# Designing a minibinder for replication factor A protein 3

The target is replication factor A protein 3 from Pezizomycotina.

Target sequence: MADQTPRINAPLLEQFTHQTVRILGKVTQLRGEQATIDASGNINLHLNRDSHLTLNNAVEVIGKVNQDLSVRVLSSTDFGSNIDFTAADAVVDVTHRYKEIFYGED

Starting binder sequence: DSILDELLEDLKKADSLPKELLDAIEKIKKEGSSEKIRREIRKDLSKGKGAVYIDFIEDIIDWLKRR

The predicted pose of the binder on its target:
């Protein structure tokens, strides 16, 4: 079974501590090596030097969820300002409803 | 396949999904999951709001290929 990087949003953070996840959210704060994204809730990010986030843009991060529910960013991809986050939440929900497809569970 | 049909119907209920994403799933249903179809869908999605969903679509294609 292939290990997959689960797609989550803020309500799911507690279930995925210590795991590497994929989160699509809107950048709402940028301060040095820290950022906040909104993905149906605020998520604090610890950035690395290669992270290039843009305030008010959608960003998809791959990162590890810390025990305090912040996320240490491993990589990020900017998707601009035209993302519908209601649609993004629907996609997250579908991946966890169809785990056979996305995570190899029955 | 009934699982893919159920997934498509669940996505349509959201009302806010980009047409390109729904079209990609319909294309997979109609034309299959070949590498040619994967490349065409990636090209179509890369040009618009659907780019963020490329990996989501490719997960579906990969599942169809392994079952």
């Amino acid at each position: 079974m292939a290990d997959q990087t689960p797609r989550i949003n803020a309500p799911l953070l507690e279930q995925f501590t210590h795991q590497t996840v994929r989160i699509l959210g809107k950048v709402t704060q940028l301060r040095g090596e820290q950022a906040t994204i909104d993905a149906s809730g605020n998520i604090n990010l610890h950035l690395n030097r290669d992270s290039h986030l843009t305030l008010n843009n959608a960003v998809e991060v791959i990162g590890k969820v810390n025990q305090d529910l912040s996320v240490r960013v491993l990589s990020s991809t900017d998707f601009g300002s035209n993302i519908d986050f209601t649609a993004a939440d629907a996609v997250v929900d579908v991946t966890h409803r169809y785990k056979e497809i996305f995570y190899g569970e029955d | 396949d009934s699982i893919l049909d159920e997934l498509l119907e669940d996505l349509k209920k959201a009302d806010s999904l980009p047409k390109e994403l729904l079209d990609a799933i319909e294309k997979i249903k109609k034309e299959g999951s070949s590498e040619k179809i994967r490349r065409e869908i990636r090209k179509d999605l890369s040009k618009g709001k659907g780019a963020v969903y490329i990996d989501f679509i490719e997960d579906i294609i990969d599942w169809l290929k392994r079952r």

All structures and outcomes here are computed predictions, untested by experiment.

## E6S + V52P

Problem: True or false: with E6S + V52P, the binder is predicted to bind less well than the starting sequence.

Solution: False; predicted binding improves. In helix 1, S6 keeps the glutamate's backbone hydrogen bond to target Y98. In a loop, P52 covers target L24, F79 and I83, as valine did. Proline may stiffen the loop while suiting this hydrophobic patch, but neither mutation is isolated. This candidate becomes the parent sequence, the best so far.

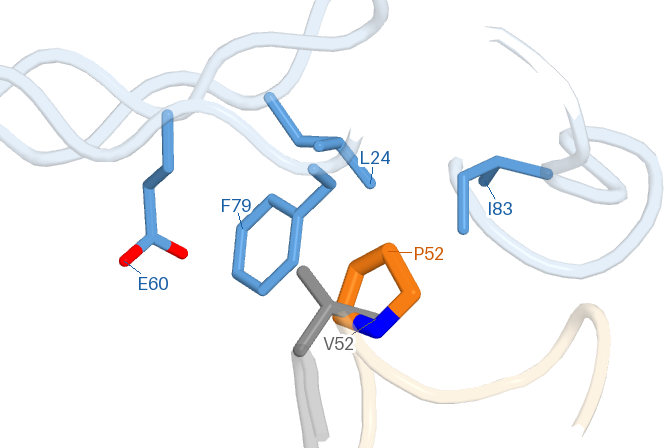
V52P beside target L24, F79 and I83, with the old side chain gray, the new orange and target residues blue. Here and below, any dashes link polar atoms that lie close in one sampled model; the text follows the consensus of the predictions, so the two can differ.

## Y53D

Problem: Is Y53D likely to harm binding?

Solution: Yes, likely very harmful, and no reliable pose emerges. The loop tyrosine touches target L24, A87, A88 and V91 and hydrogen-bonds to the backbone of D84 and A88. A short, charged aspartate probably cannot fill this largely nonpolar site.

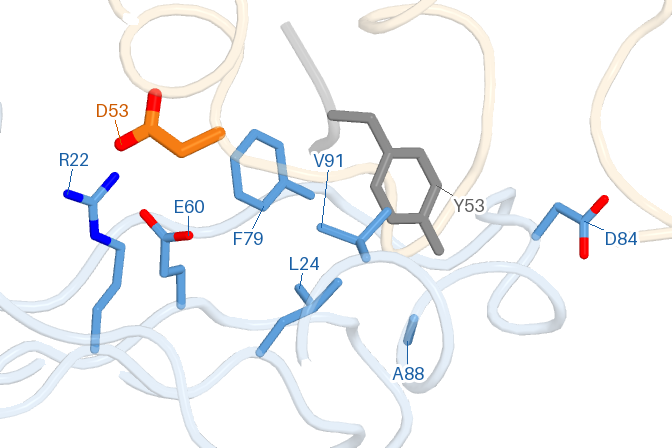
Y53D laid onto the parent's pose, near target L24, D84, A88 and V91.

## K49P

Problem: Does the K49P variant retain less predicted affinity than the parent sequence?

Solution: No, it retains about the same, and the parent stays. This loop position loses target N82 but keeps I83 and a backbone hydrogen bond with D84, suggesting that the lysine side chain adds little.

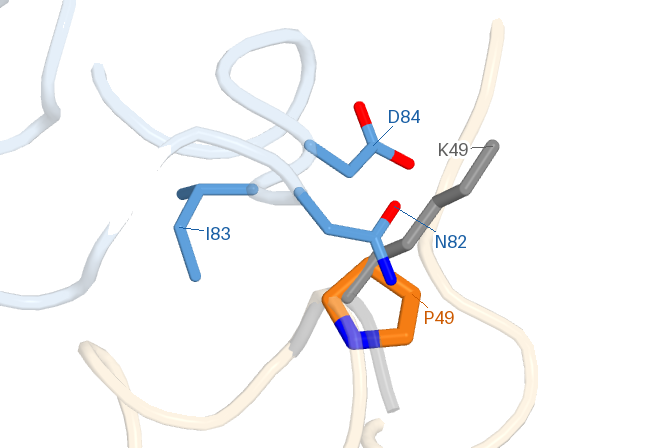
K49P beside target N82, I83 and D84.

## D59E

Problem: Would D59E disrupt binding in the model?

Solution: No, predicted binding looks undisturbed. In helix 4, the longer glutamate keeps the salt bridge to target R7 and the contact with F102, and also pairs with R22. The added bridge brings no clear benefit, so the parent stays.

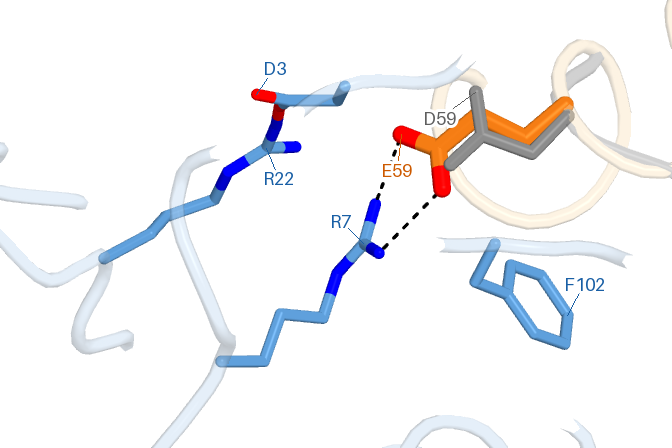
D59E with target R7, R22 and F102.

## L11H + P52F

Problem: Where does L11H + P52F land relative to the parent sequence?

Solution: Far below it in predicted binding. In helix 1, L11 touches target A90, V91 and V94, whereas the more polar histidine keeps only V94. F52 extends proline's contacts to target A87 and A88. Lost hydrophobic packing or a loop crowded by phenylalanine could be responsible.

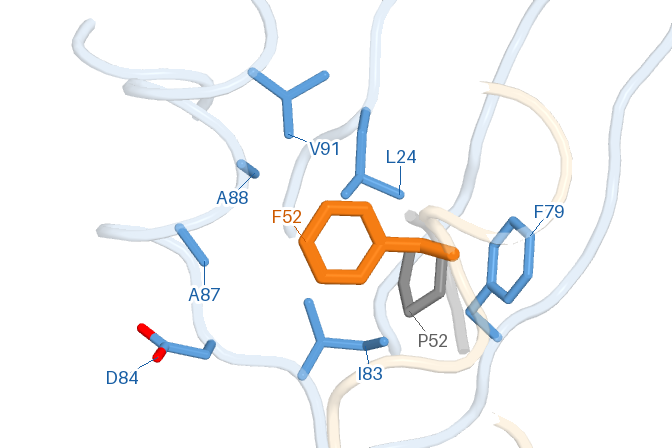
P52F among target L24, F79, I83, A87 and A88.

## L17M

Problem: True or false: with L17M, the binder is predicted to bind less well than the parent sequence.

Solution: False; predicted binding improves. This loop residue keeps target A87 and now reaches V91, plausibly because methionine is longer and more flexible. The binder's S16 also gains a hydrogen bond to target D84, although its P18 loses contacts. L17M joins the parent sequence.

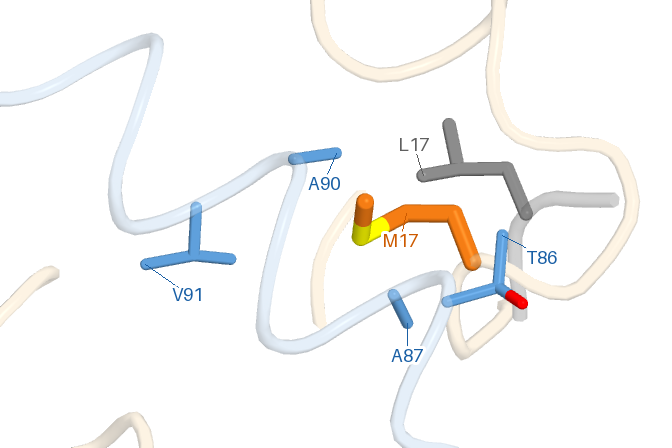
L17M beside target A87 and V91.

## I3V + D59Y

Problem: Is I3V + D59Y likely to harm binding?

Solution: No, it is likely neutral, and the parent stays. In helix 1, V3 touches target Y98, as isoleucine did. Y59 keeps target F102 but trades the R7 salt bridge for a hydrogen bond to the T5 backbone, and removes a negative charge near D3. The binder's D55 picks up target R7, perhaps compensating.

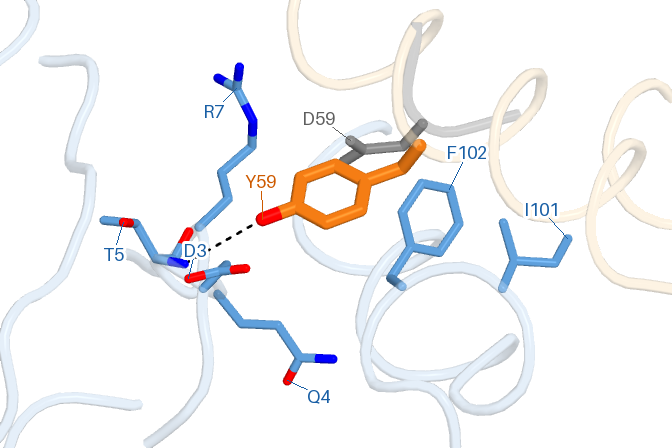
D59Y near target D3, T5, R7 and F102.

## K29I + K49P

Problem: Does K29I + K49P retain less predicted affinity than the parent sequence?

Solution: Yes, it retains less. Position 29, in helix 2, has no stable target contact with either residue. P49 exchanges target N82 for I83 and D84. Since K49P was neutral in an earlier parent, K29I may act indirectly, but the contacts leave the cause unclear.

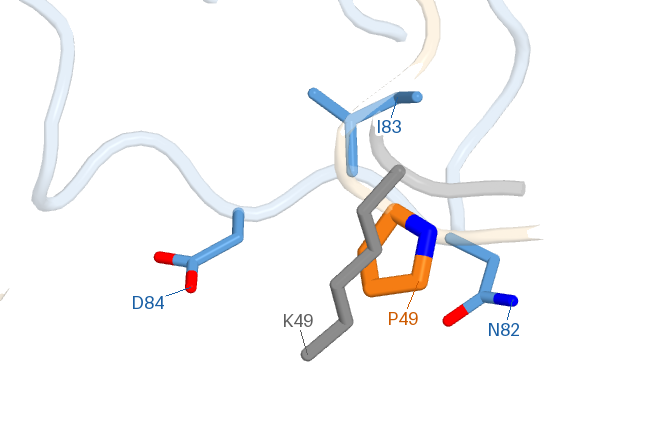
K49P with target N82, I83 and D84.

## P52D

Problem: Would P52D disrupt binding in the model?

Solution: Yes, predicted binding is severely disrupted. Aspartate stays against target F79 and I83 but loses L24. Placing a charge on this hydrophobic patch probably costs it water without supplying a partner.

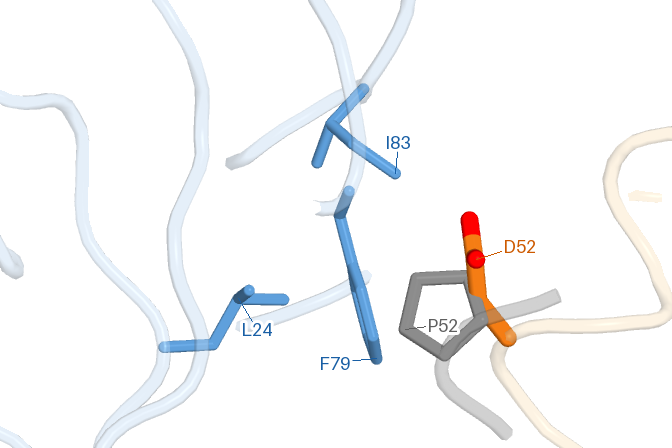
P52D beside target L24, F79 and I83.

## S16N + D59E

Problem: Where does S16N + D59E land relative to the parent sequence?

Solution: Above it in predicted binding, so both mutations are kept. In its loop, N16 hydrogen-bonds to target D84, as serine did. E59 retains target R7 and F102 and no longer sits near the like charge of D3, which may ease repulsion. D59E alone was neutral in an earlier parent, so the gain could reflect S16N or the combination.

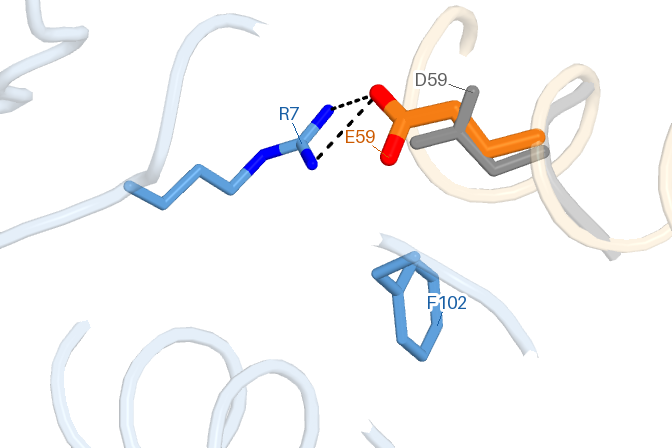
D59E beside target R7 and F102.

## D15E + P18V

Problem: True or false: with D15E + P18V, the binder is predicted to bind less well than the parent sequence.

Solution: True, far less well. Both original loop residues only graze the target. E15 makes no lasting contact, while V18 settles against target D84 and A87. The binder's N16 loses its hydrogen bond to target D84 and shifts to T86, suggesting an unfavorable loop rearrangement from either mutation or both.

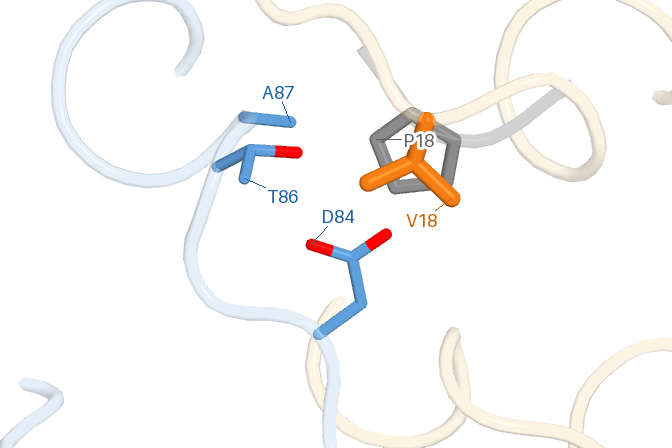
P18V near target D84, T86 and A87, with the old binder laid onto the new pose.

## A51K

Problem: Is A51K likely to harm binding?

Solution: No, it is likely neutral, and the parent stays. Both residues at this loop position touch target F79. Lysine may rest its hydrocarbon stem there while leaving its charge in water.

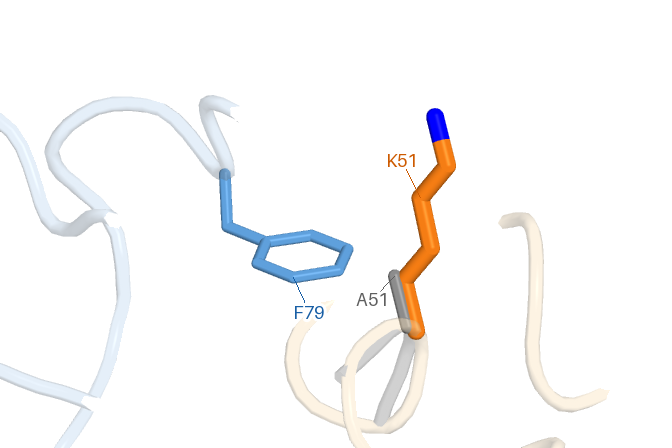
A51K beside target F79.

## L21Y + Y53M

Problem: Does L21Y + Y53M retain less predicted affinity than the parent sequence?

Solution: Yes, far less. In helix 2, L21 only brushes target V91, while Y21 contacts A87. M53 keeps target V91 but loses L24 and the hydrogen bond to the A88 backbone. Losing tyrosine's ring and hydroxyl is a plausible cause, though the bulkier Y21 may contribute.

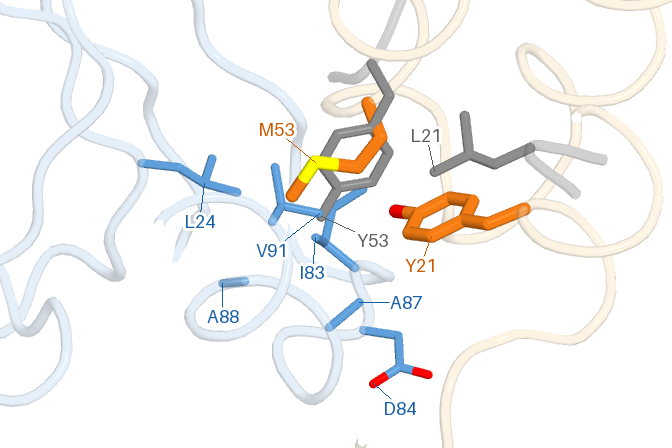
L21Y and Y53M near target L24, A87, A88 and V91.

## L11E + D55S

Problem: Would L11E + D55S disrupt binding in the model?

Solution: Yes, predicted binding is badly disrupted. E11 keeps target V94 and forms a salt bridge with R97, but loses V91 and approaches the like-charged D93. In helix 4, S55 swaps a salt bridge with target R22 for a hydrogen bond to R7. The new polar contacts apparently cannot repay these losses.

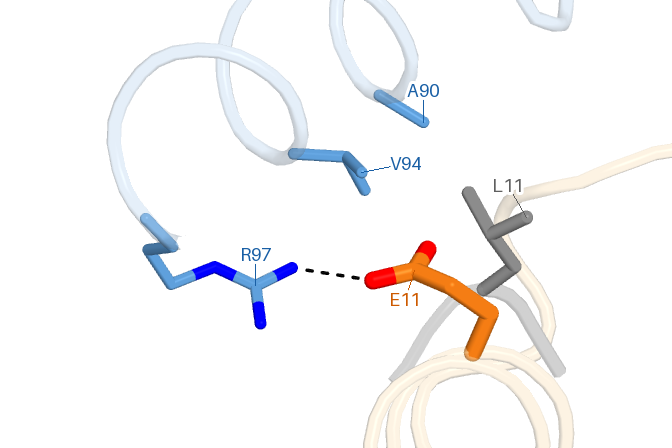
L11E near target A90, V94 and R97, with the old binder laid onto the new pose.

## K49P

Problem: Where does K49P land relative to the current parent sequence?

Solution: On par in predicted binding, so the parent stays. Lysine touches target N82, whereas proline only skims N82 and I83. The binder's Y53 also loses its hydrogen bond to target A88, suggesting that this bond alone is dispensable.

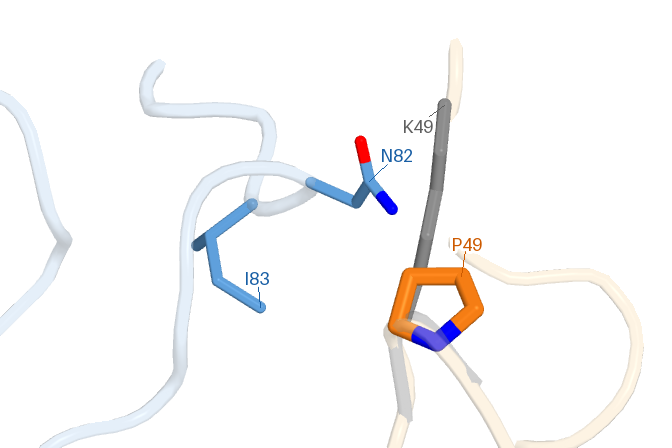
K49P near target N82 and I83.

## S6E + W63L

Problem: True or false: with S6E + W63L, the binder is predicted to bind less well than the parent sequence.

Solution: True, much less well. E6 still hydrogen-bonds to target Y98, but the backbone bonds from binder positions 6 and 7 to that residue disappear. In helix 4, tryptophan spans target E100 and I101, whereas the smaller leucine reaches only I101. Either change could account for the drop.

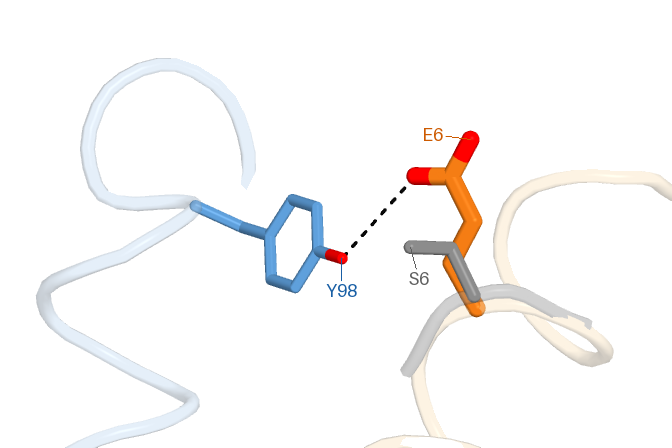
S6E beside target Y98.

## Y53L + W63R

Problem: Is Y53L + W63R likely to harm binding?

Solution: Yes, likely very harmful. L53 keeps target V91 but loses L24 and the A88 hydrogen bond. R63 keeps target I101 and hydrogen-bonds to the backbone of I101 and F102, but loses E100. Broad aromatic surfaces seem hard to replace, though the two effects are not separated.

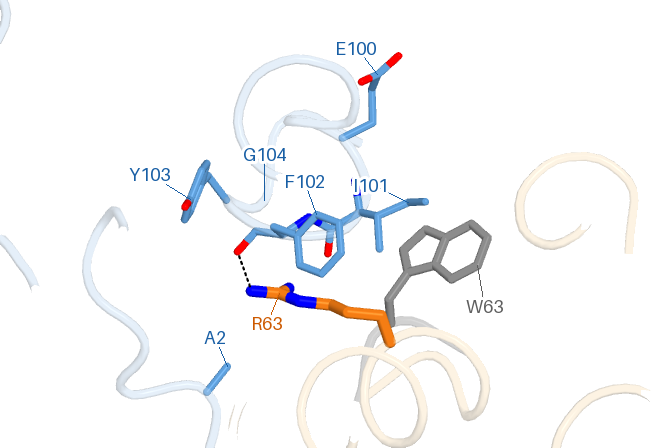
W63R near target E100, I101 and F102.

## The final design

The best design carries E6S + S16N + L17M + V52P + D59E. It has a confidently modelled interface and is predicted to bind far better than the starting sequence.

Final sequence: DSILDSLLEDLKKADNMPKELLDAIEKIKKEGSSEKIRREIRKDLSKGKGAPYIDFIEEIIDWLKRR

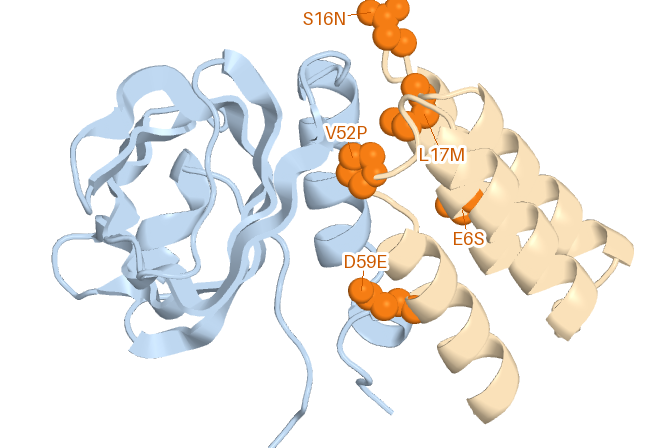
The final complex, with the target pale blue, the binder pale orange and side chains that differ from the start as orange spheres.

## What this target wants from a binder

The predictions favor a hydrophobic center. Binder L7, L11, M17, F56 and I60 together cover target A87, V91, V94, T95, Y98 and F102, although positions 7, 56 and 60 were never varied. They also favor a compact nonpolar residue at 52, such as proline, against target L24, F79 and I83, and tyrosine at 53 against L24 and V91. Tryptophan at 63 appears to suit target E100 and I101.

Around this center, the favored design uses polar partners: binder S6 for target Y98, N16 for D84, and the acidic D10, D55 and E59 for R97, R22 and R7, respectively. Binder positions 49, 51 and 59 tolerate some variation.

The clearest things to avoid are aspartate at binder position 52 or 53, each sharply unfavorable alone in the predictions. Paired mutations also caution against polar residues at 11, a bulky ring at 52, nonaromatic residues at 53 or 63, and changing D15 and P18 together. A new contact alone does not ensure better predicted binding.